# Editing a nanobody against a Hypocreales NLP/P60 protein

The target was an NLP/P60 protein from Hypocreales: MKSSSLVALGAGLAAAAPISASSLGASFFSVSSSVVVADGSEVVKRKNLPGLDDVQTANAVAIMNENYAQQLGRQGCIAAITTALTESSLRILANHVVPESLNYRHDGLGSDNDSVGIFQQRAVYYTDVACNMGAACSAGQFFSDMTAVGGWQTMDVATLCQEVQRSAIPEAYKKYVGMATSICQAARL

Starting nanobody, numbered sequentially rather than by an antibody scheme: EVQLVESGGGVVQPGGSLRLSCAASGFTFSDYVMSWVRQAPGKGPEWVSSINMDSSFILYADSVKGRFTISRDNSKNTLYLQMNSLRPEDTALYYCARDTEGKSGPGGYVSSQGTLVTVSS

A model of the two together, with the target as the first chain:
Amino acid sequence: MKSSSLVALGAGLAAAAPISASSLGASFFSVSSSVVVADGSEVVKRKNLPGLDDVQTANAVAIMNENYAQQLGRQGCIAAITTALTESSLRILANHVVPESLNYRHDGLGSDNDSVGIFQQRAVYYTDVACNMGAACSAGQFFSDMTAVGGWQTMDVATLCQEVQRSAIPEAYKKYVGMATSICQAARL
Amino acid sequence: EVQLVESGGGVVQPGGSLRLSCAASGFTFSDYVMSWVRQAPGKGPEWVSSINMDSSFILYADSVKGRFTISRDNSKNTLYLQMNSLRPEDTALYYCARDTEGKSGPGGYVSSQGTLVTVSS
């Protein structure tokens, strides 16, 4: 079982002396564990967030760190994770019609118009392709649009995601709000 | 009211060329991403190309890259598609579209009758 215990690592380290908080400011959400094998050696293994594999967990953590850096709280976390689950299953997707996207680390390929990255941001609108292909940077672009929506702090999360993304399928985000809530709660949000 | 009027379609032989135009009115043309979309008989819509407001960012579907050139003239509120080296599979009804402003996910807005391009010998 790859259950994670974020409480002991995240809360304890984040509440440590001011020097620790200062040097760890942007990296609050980090999950790891250790396993000792039969010969006594130690292997560090990252604990996965609920329902996520290793790649999805790493991407979700990057989004959560950006959310923390912008101080957007529980609402920001749930909105961003809901959107990324809905758009890409939390995978950074390159797209052949945006050739530059293939030059960055990616977890797969998409083919939806000119959409790229974990938030499926359309390259004709988000022209910094390097940013689109980064989980943290693209989360920053999502948050910039999200905070421009009036009432975003208390709006229904699925409605908020749709206001930001303007998807052709307005109800699509409802499916993932529950899963995103569990993921953010595991990171103590 | 938003209007988009396409012209320049016709019948050409394989290897031929056509230039499509789209006259726009009823909105501030220079504020919008513009796109070409086509629909072959019995098929769903297929995105062809998009151009941003100042023409600094242009994208093509793989099926047309190297053969088609999108351009715009904001002073004339007109979008263009130069189509070279035409193939029978380019036969379709061609629409210009004011892009739906979808920032991620499926997009494309088609608001016109289109202009028919037929490539046949």
């Amino acid at each position: 079982m790859k259950s994670s215990s974020l409480v002991a690592l995240g809360a304890g380290l984040a509440a440590a002396a001011p020097i620790s908080a200062s040097s760890l400011g942007a990296s609050f959400f980090s999950v790891s564990s250790s396993v000792v094998v039969a010969d006594g050696s130690e292997v560090v293994k990252r604990k996965n967030l609920p329902g996520l594999d290793d790649v999805q967990t790493a991407n979700a953590v990057a989004i959560m760190n950006e959310n923390y850096a912008q101080q957007l709280g529980r609402q920001g976390c749930i909105a961003a994770i809901t959107t990324a689950l809905t758009e890409s299953s939390l995978r950074i997707l390159a797209n052949h019609v945006v050739p530059e996207s293939l030059n960055y680390r990616h977890d797969g390929l998409g083919s939806d118009n000119d959409s790229v990255g974990i938030f499926q941001q359309r390259a004709v609108y988000y022209t910094d392709v390097a940013c689109n292909m980064g989980a943290a940077c693209s989360a920053g672009q999502f948050f910039s649009d999200m905070t421009a929506v009036g009432g975003w702090q208390t709006m229904d999360v699925a409605t908020l995601c749709q206001e930001v993304q303007r998807s052709a399928i307005p109800e699509a985000y409802k499916k993932y709000v529950g899963m995103a809530t569990s993921i953010c709660q595991a990171a103590r949000l | 009211e938003v209007q988009l009027v396409e012209s320049g379609g016709g019948v050409v032989q394989p290897g031929g060329s056509l230039r499509l135009s789209c006259a726009a009115s009823g909105f501030t043309f220079s504020d919008y991403v513009m796109s070409w979309v086509r629909q072959a008989p019995g098929k769903g819509p297929e995105w062809v190309s998009s151009i941003n407001m100042d023409s600094s960012f242009i994208l093509y579907a793989d099926s047309v890259k190297g053969r088609f050139t999108i351009s715009r003239d904001n002073s004339k509120n007109t979008l263009y598609l130069q189509m070279n080296s035409l193939r029978p599979e380019d036969t379709a009804l061609y629409y210009c579209a004011r892009d739906t402003e979808g920032k991620s996910g499926p997009g494309g807005y088609v608001s016109s009758q289109g202009t028919l391009v037929t490539v046949s010998s």

All structures and binding effects here were computed, and none was measured in an experiment.

## Step 1: E101Q and P106G

E101Q with P106G left predicted binding about level, so the starting design remained the reference, the best design so far. The backbone of E101 had hydrogen-bonded to target Y125, while P106 had rested against target D112 and A168. The variant could not be placed reliably, leaving its contacts unknown.

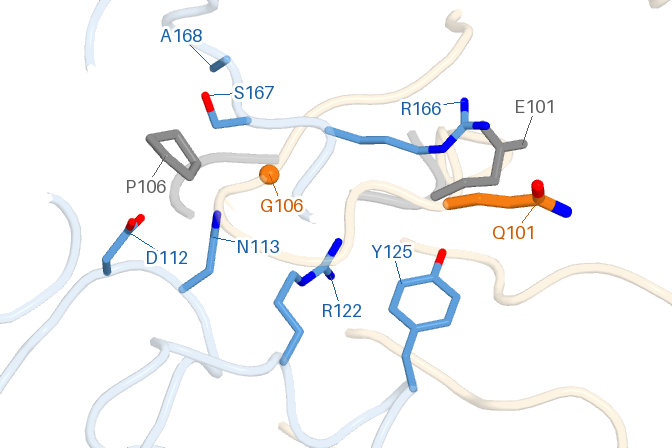
E101Q and P106G near target D112, Y125 and A168, with old side chains gray, new ones orange and target residues blue. Only one of the repeated predictions is pictured each time, with dashes for its possible hydrogen bonds; some don't hold up in repeat predictions, and the text doesn't count them.

## Step 2: D99W and P106K

D99W and P106K were predicted to weaken binding. D99 had formed a salt bridge with target R122 and a hydrogen bond with target Y125. Tryptophan cannot supply that negative charge, a plausible cost, although the pose was uncertain and the lysine could also have contributed.

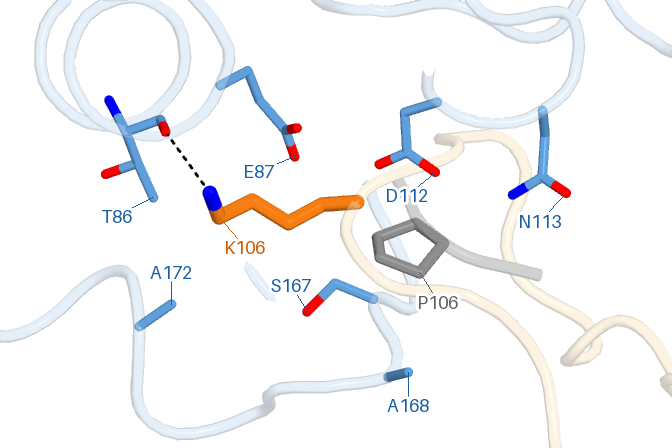
P106K near target E87, D112 and A168.

## Step 3: D99W and K103H

Pairing D99W with K103H also gave a poorer predicted binder. K103 had lain against target Y126 and shared a backbone hydrogen bond with target R122. No dependable pose emerged, but losing the aspartate was again a possible cause.

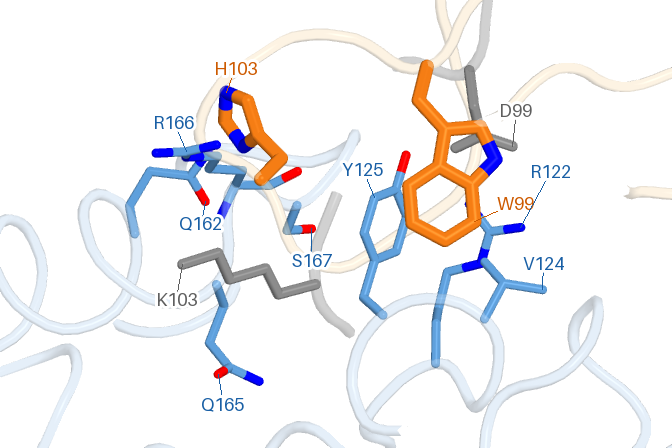
D99W and K103H, overlaid on the reference pose, near target R122, Y125 and Q165.

## Step 4: K103F and P106K

K103F plus P106K was predicted to be damaging. A rigid ring replaced the flexible lysine beside target Y126, and a long, charged chain replaced the proline beside target D112. With the new geometry unresolved, neither edit could be singled out.

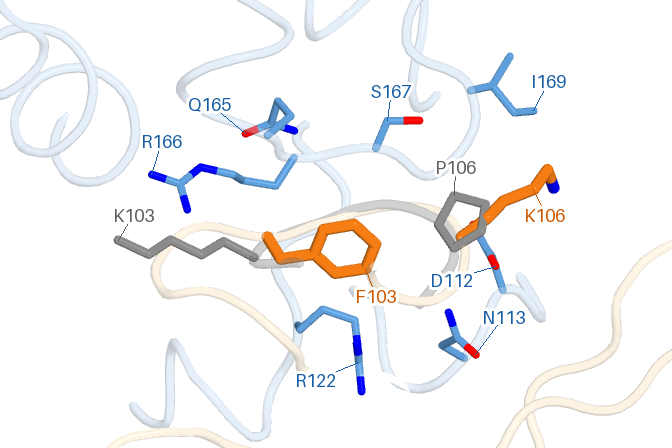
K103F and P106K near target D112, R122 and Q165.

## Step 5: K103Y and G105N

Predicted binding weakened with K103Y and G105N. G105 had only grazed a polar patch including target D112, N113 and Q120. There may have been little room for asparagine, or a ring may have suited binder position 103 poorly, but the model was too uncertain to tell.

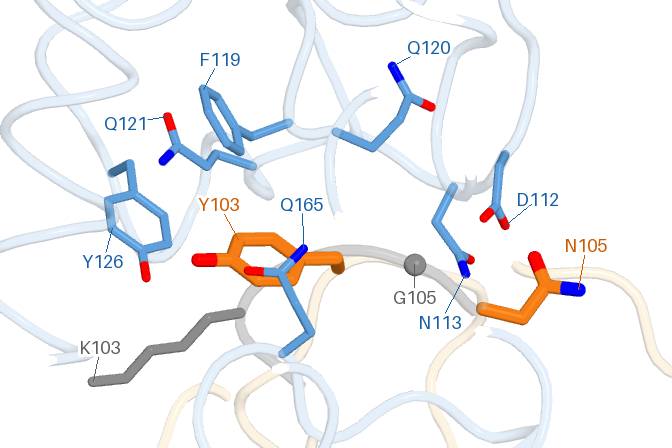
K103Y and G105N, overlaid on the reference pose, near target D112, Q120 and Y126.

## Step 6: F57L and G102M

F57L with G102M made a poorer predicted binder. F57 had covered target A123, V124 and T127, whereas G102 had hardly engaged the target. Leucine offers less surface than phenylalanine, though no trustworthy pose was available to support that explanation.

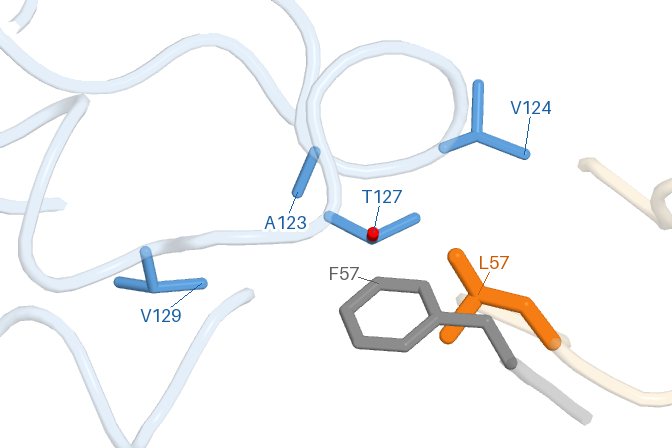
F57L beside target A123, V124 and T127.

## Step 7: F57R and G102R

F57R and G102R were predicted to strengthen binding greatly, and this variant became the reference. R57 kept the contacts with target V124 and T127, adding a salt bridge to target E100 and a hydrogen bond to the T127 backbone. Arginine can suit such mixed surfaces because its stem packs while its tip makes polar bonds.

R102 reached target V164, despite lying near the like charge of target R166. Elsewhere, binder W47 gained contact with target N113 and D114, and binder S50 hydrogen-bonded to target R122. The gain could not be divided between the arginines.

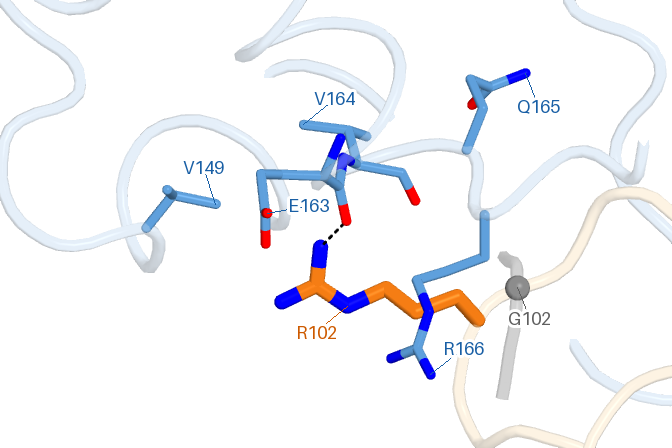
G102R near target V164, Q165 and R166, with the old binder overlaid on the new pose.

## Step 8: N52E and S104D

N52E with S104D was predicted to be severely damaging. N52 had skimmed target V124 and T127, and S104 had sat loosely near target E87, R122 and R166. The variant's placement was unclear, but partly burying two carboxylates without well-aligned partners could have been costly.

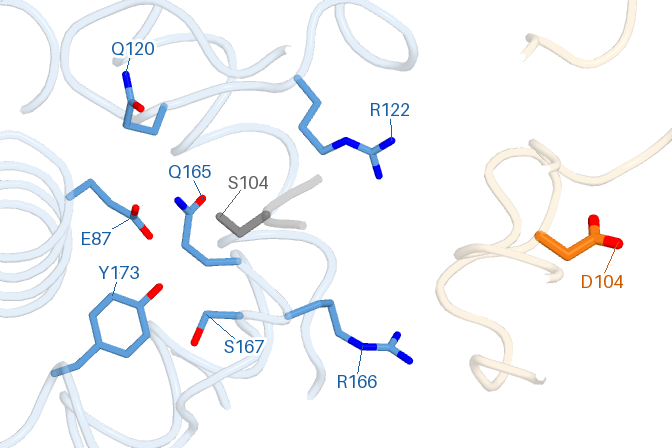
S104D, overlaid on the reference pose, near target E87, R122 and R166.

## Step 9: V33I and L59F

V33I and L59F produced a better predicted binder, and both were carried forward. V33 had contacted target V124, and I33 reached Y125 as well. F59 retained leucine's contacts with target D114 and V124 and added V97, V98 and A123. Binder S104 also settled against target N113. The larger hydrophobic side chains probably filled the space around target V124 more completely.

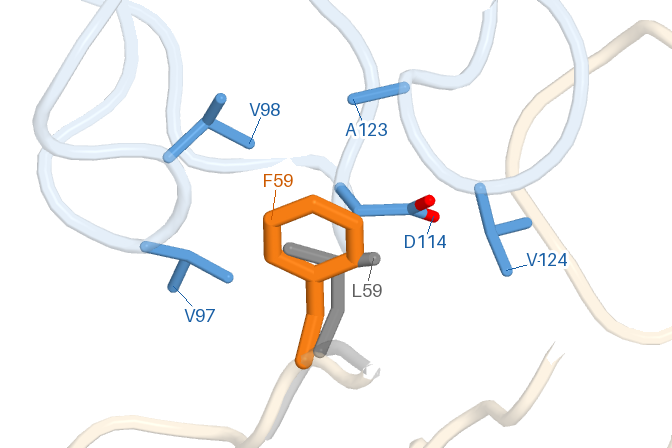
L59F among target V97, V98, D114, A123 and V124.

## Step 10: N52W and E101V

N52W plus E101V was predicted to weaken binding sharply. N52 had brushed target V124, and E101 had leaned on target Y125. Tryptophan might have crowded the interface, or branched valine might have strained the binder loop, but there was no reliable structure to check.

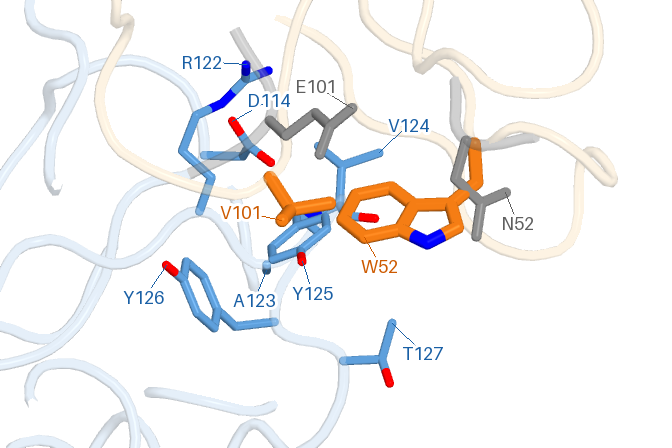
N52W and E101V, overlaid on the reference pose, near target R122, V124 and Y125.

## Step 11: R57F and F59L

The reversions R57F and F59L gave a far poorer predicted binder. Although its pose was doubtful, phenylalanine could not reproduce arginine's polar bonds to target E100 and T127, and leucine had previously covered less of the patch around target V98. Both losses may have mattered.

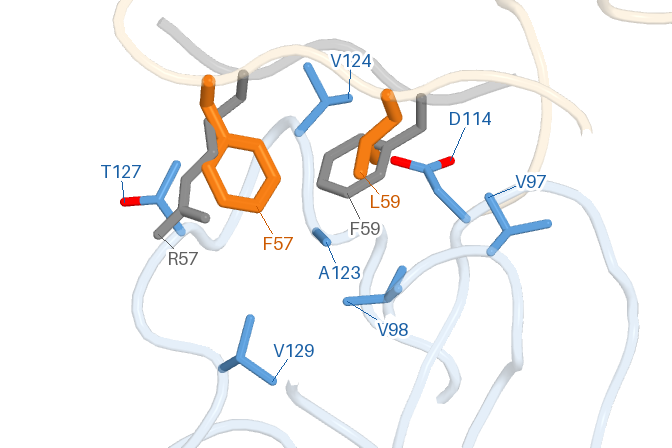
R57F and F59L near target V98, V124 and T127.

## Step 12: E101S and P106G

E101S with P106G was predicted to be advantageous, making this the new reference. Where E101 had pressed against target Y125, S101 hydrogen-bonded through its backbone to target R122 and through its side chain to the backbone of target R166. Binder position 106 made only marginal contact before and after.

In this model, binder R102 formed a salt bridge with target D145, and binder K103 paired with target E87 and D112. The smaller residues may have let the loop seat differently. P106G had brought no gain alongside E101Q in step 1, so serine or the intervening edits probably mattered.

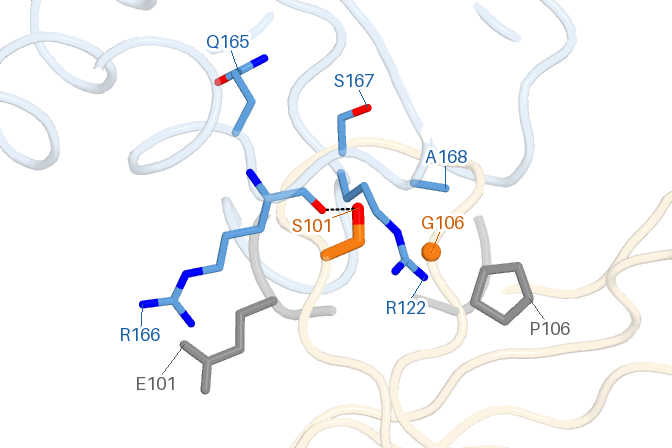
E101S and P106G near target R122, R166 and A168, with the old binder overlaid on the new pose.

## Step 13: R102K and S104H

R102K and S104H were predicted to weaken binding. R102 had engaged target R122, Y125, Y126, D145, V164 and Q165, but K102 merely grazed Y125. H104 lost serine's hydrogen bonds to target D112 and S115. The pose shifted, and binder K103 lost its salt bridge to target E87. Histidine may have been too bulky for the serine's site, displacing the loop.

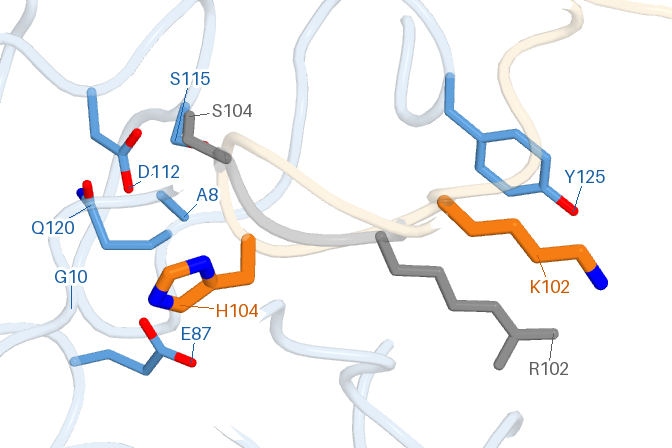
R102K and S104H with target E87, D112, S115 and Y125.

## Step 14: F59L and S101P

A much poorer predicted binder resulted from F59L and S101P. L59 lost contact with target V98. P101 touched target Y125 but lacked serine's hydrogen bonds, and neighboring R102 lost its own to target Y125 and Q165. Proline has no hydroxyl or backbone NH and restricts the chain, so loop distortion may have compounded the reduced packing.

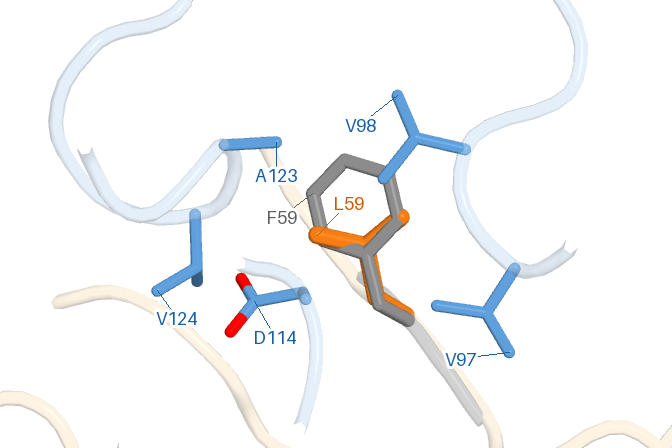
F59L beside target V98, D114, A123 and V124.

## Step 15: I51V and R57Y

I51V with R57Y was predicted to be damaging. Binder position 51 scarcely met target V124 either way. Y57 still touched target T127 but lost arginine's hydrogen bond there and its contact with V124, making it the likelier cause. Binder N52 and R102 also lost contacts.

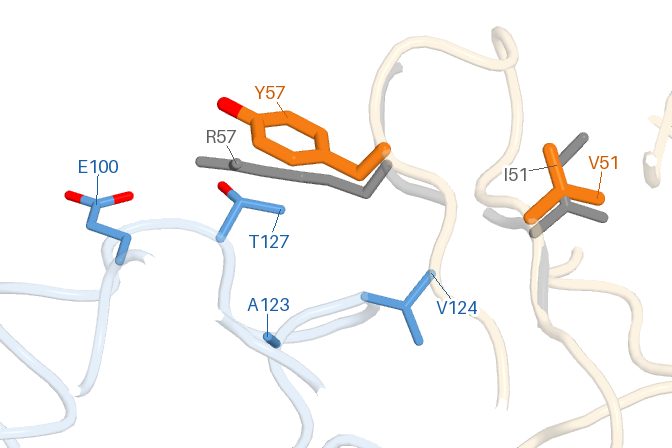
I51V and R57Y near target E100, V124 and T127.

## Step 16: R102K and K103A

R102K and K103A were predicted to be tolerated, with no clear gain, so the reference stayed. K102 preserved the salt bridge to target D145 and the hydrogen bonds to target R122, Y125 and Q165, suggesting that S104H had been the main problem in step 13. A103 kept its backbone bond to target Q165 but gave up the salt bridges to target E87 and D112. New hydrogen bonds from binder S104 to target E87 and Q120 may have compensated.

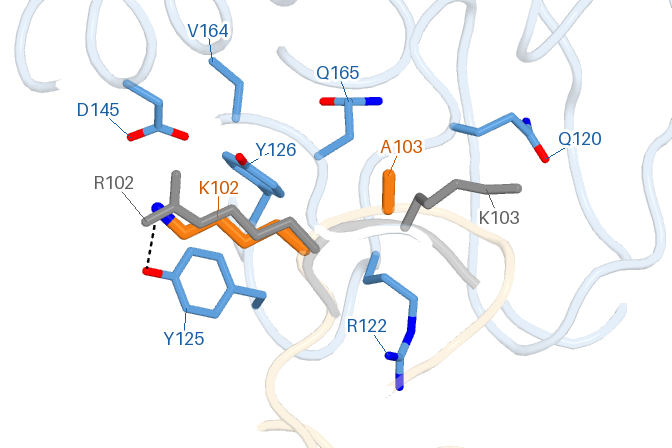
R102K and K103A near target Y125, D145 and Q165.

## The overall best design

The design from step 12 was the best, a far better predicted binder than the start. It carried V33I, F57R, L59F, E101S, G102R and P106G.

Final sequence: EVQLVESGGGVVQPGGSLRLSCAASGFTFSDYIMSWVRQAPGKGPEWVSSINMDSSRIFYADSVKGRFTISRDNSKNTLYLQMNSLRPEDTALYYCARDTSRKSGGGGYVSSQGTLVTVSS

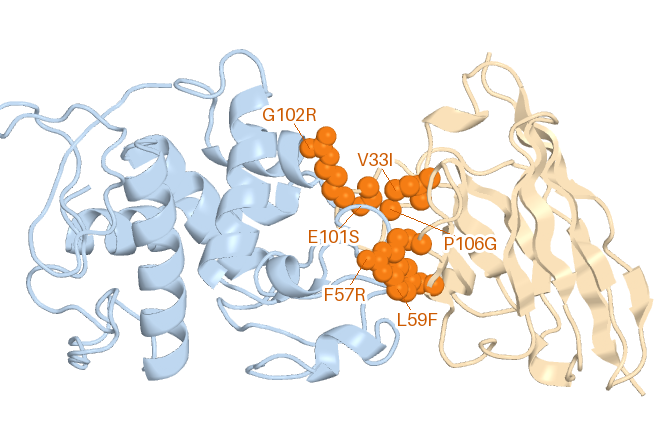
The final complex, with the target pale blue, the binder pale orange and side chains that differ from the start as orange spheres.

## What this target wants from a binder

Around target V98, V124 and Y125, the predictions favored hydrophobic packing from binder I33 and F59, flanked by R57, which both packed and hydrogen-bonded at target T127.

In the binder's long loop, they favored an acidic D99 facing target R122, a long, positive side chain at 102 reaching target D145, and small hydrogen-bonding serines at 101 and 104. Glycine was accommodated at 106, and the salt bridges of K103 appeared replaceable.

The predictions disfavored variants with tryptophan at binder positions 52 or 99, valine or proline at 101, rings at 103, histidine or aspartate at 104, leucine or tyrosine at 57, or a return to leucine at 59. Every edit came paired with another, so these single-position preferences remain inferences.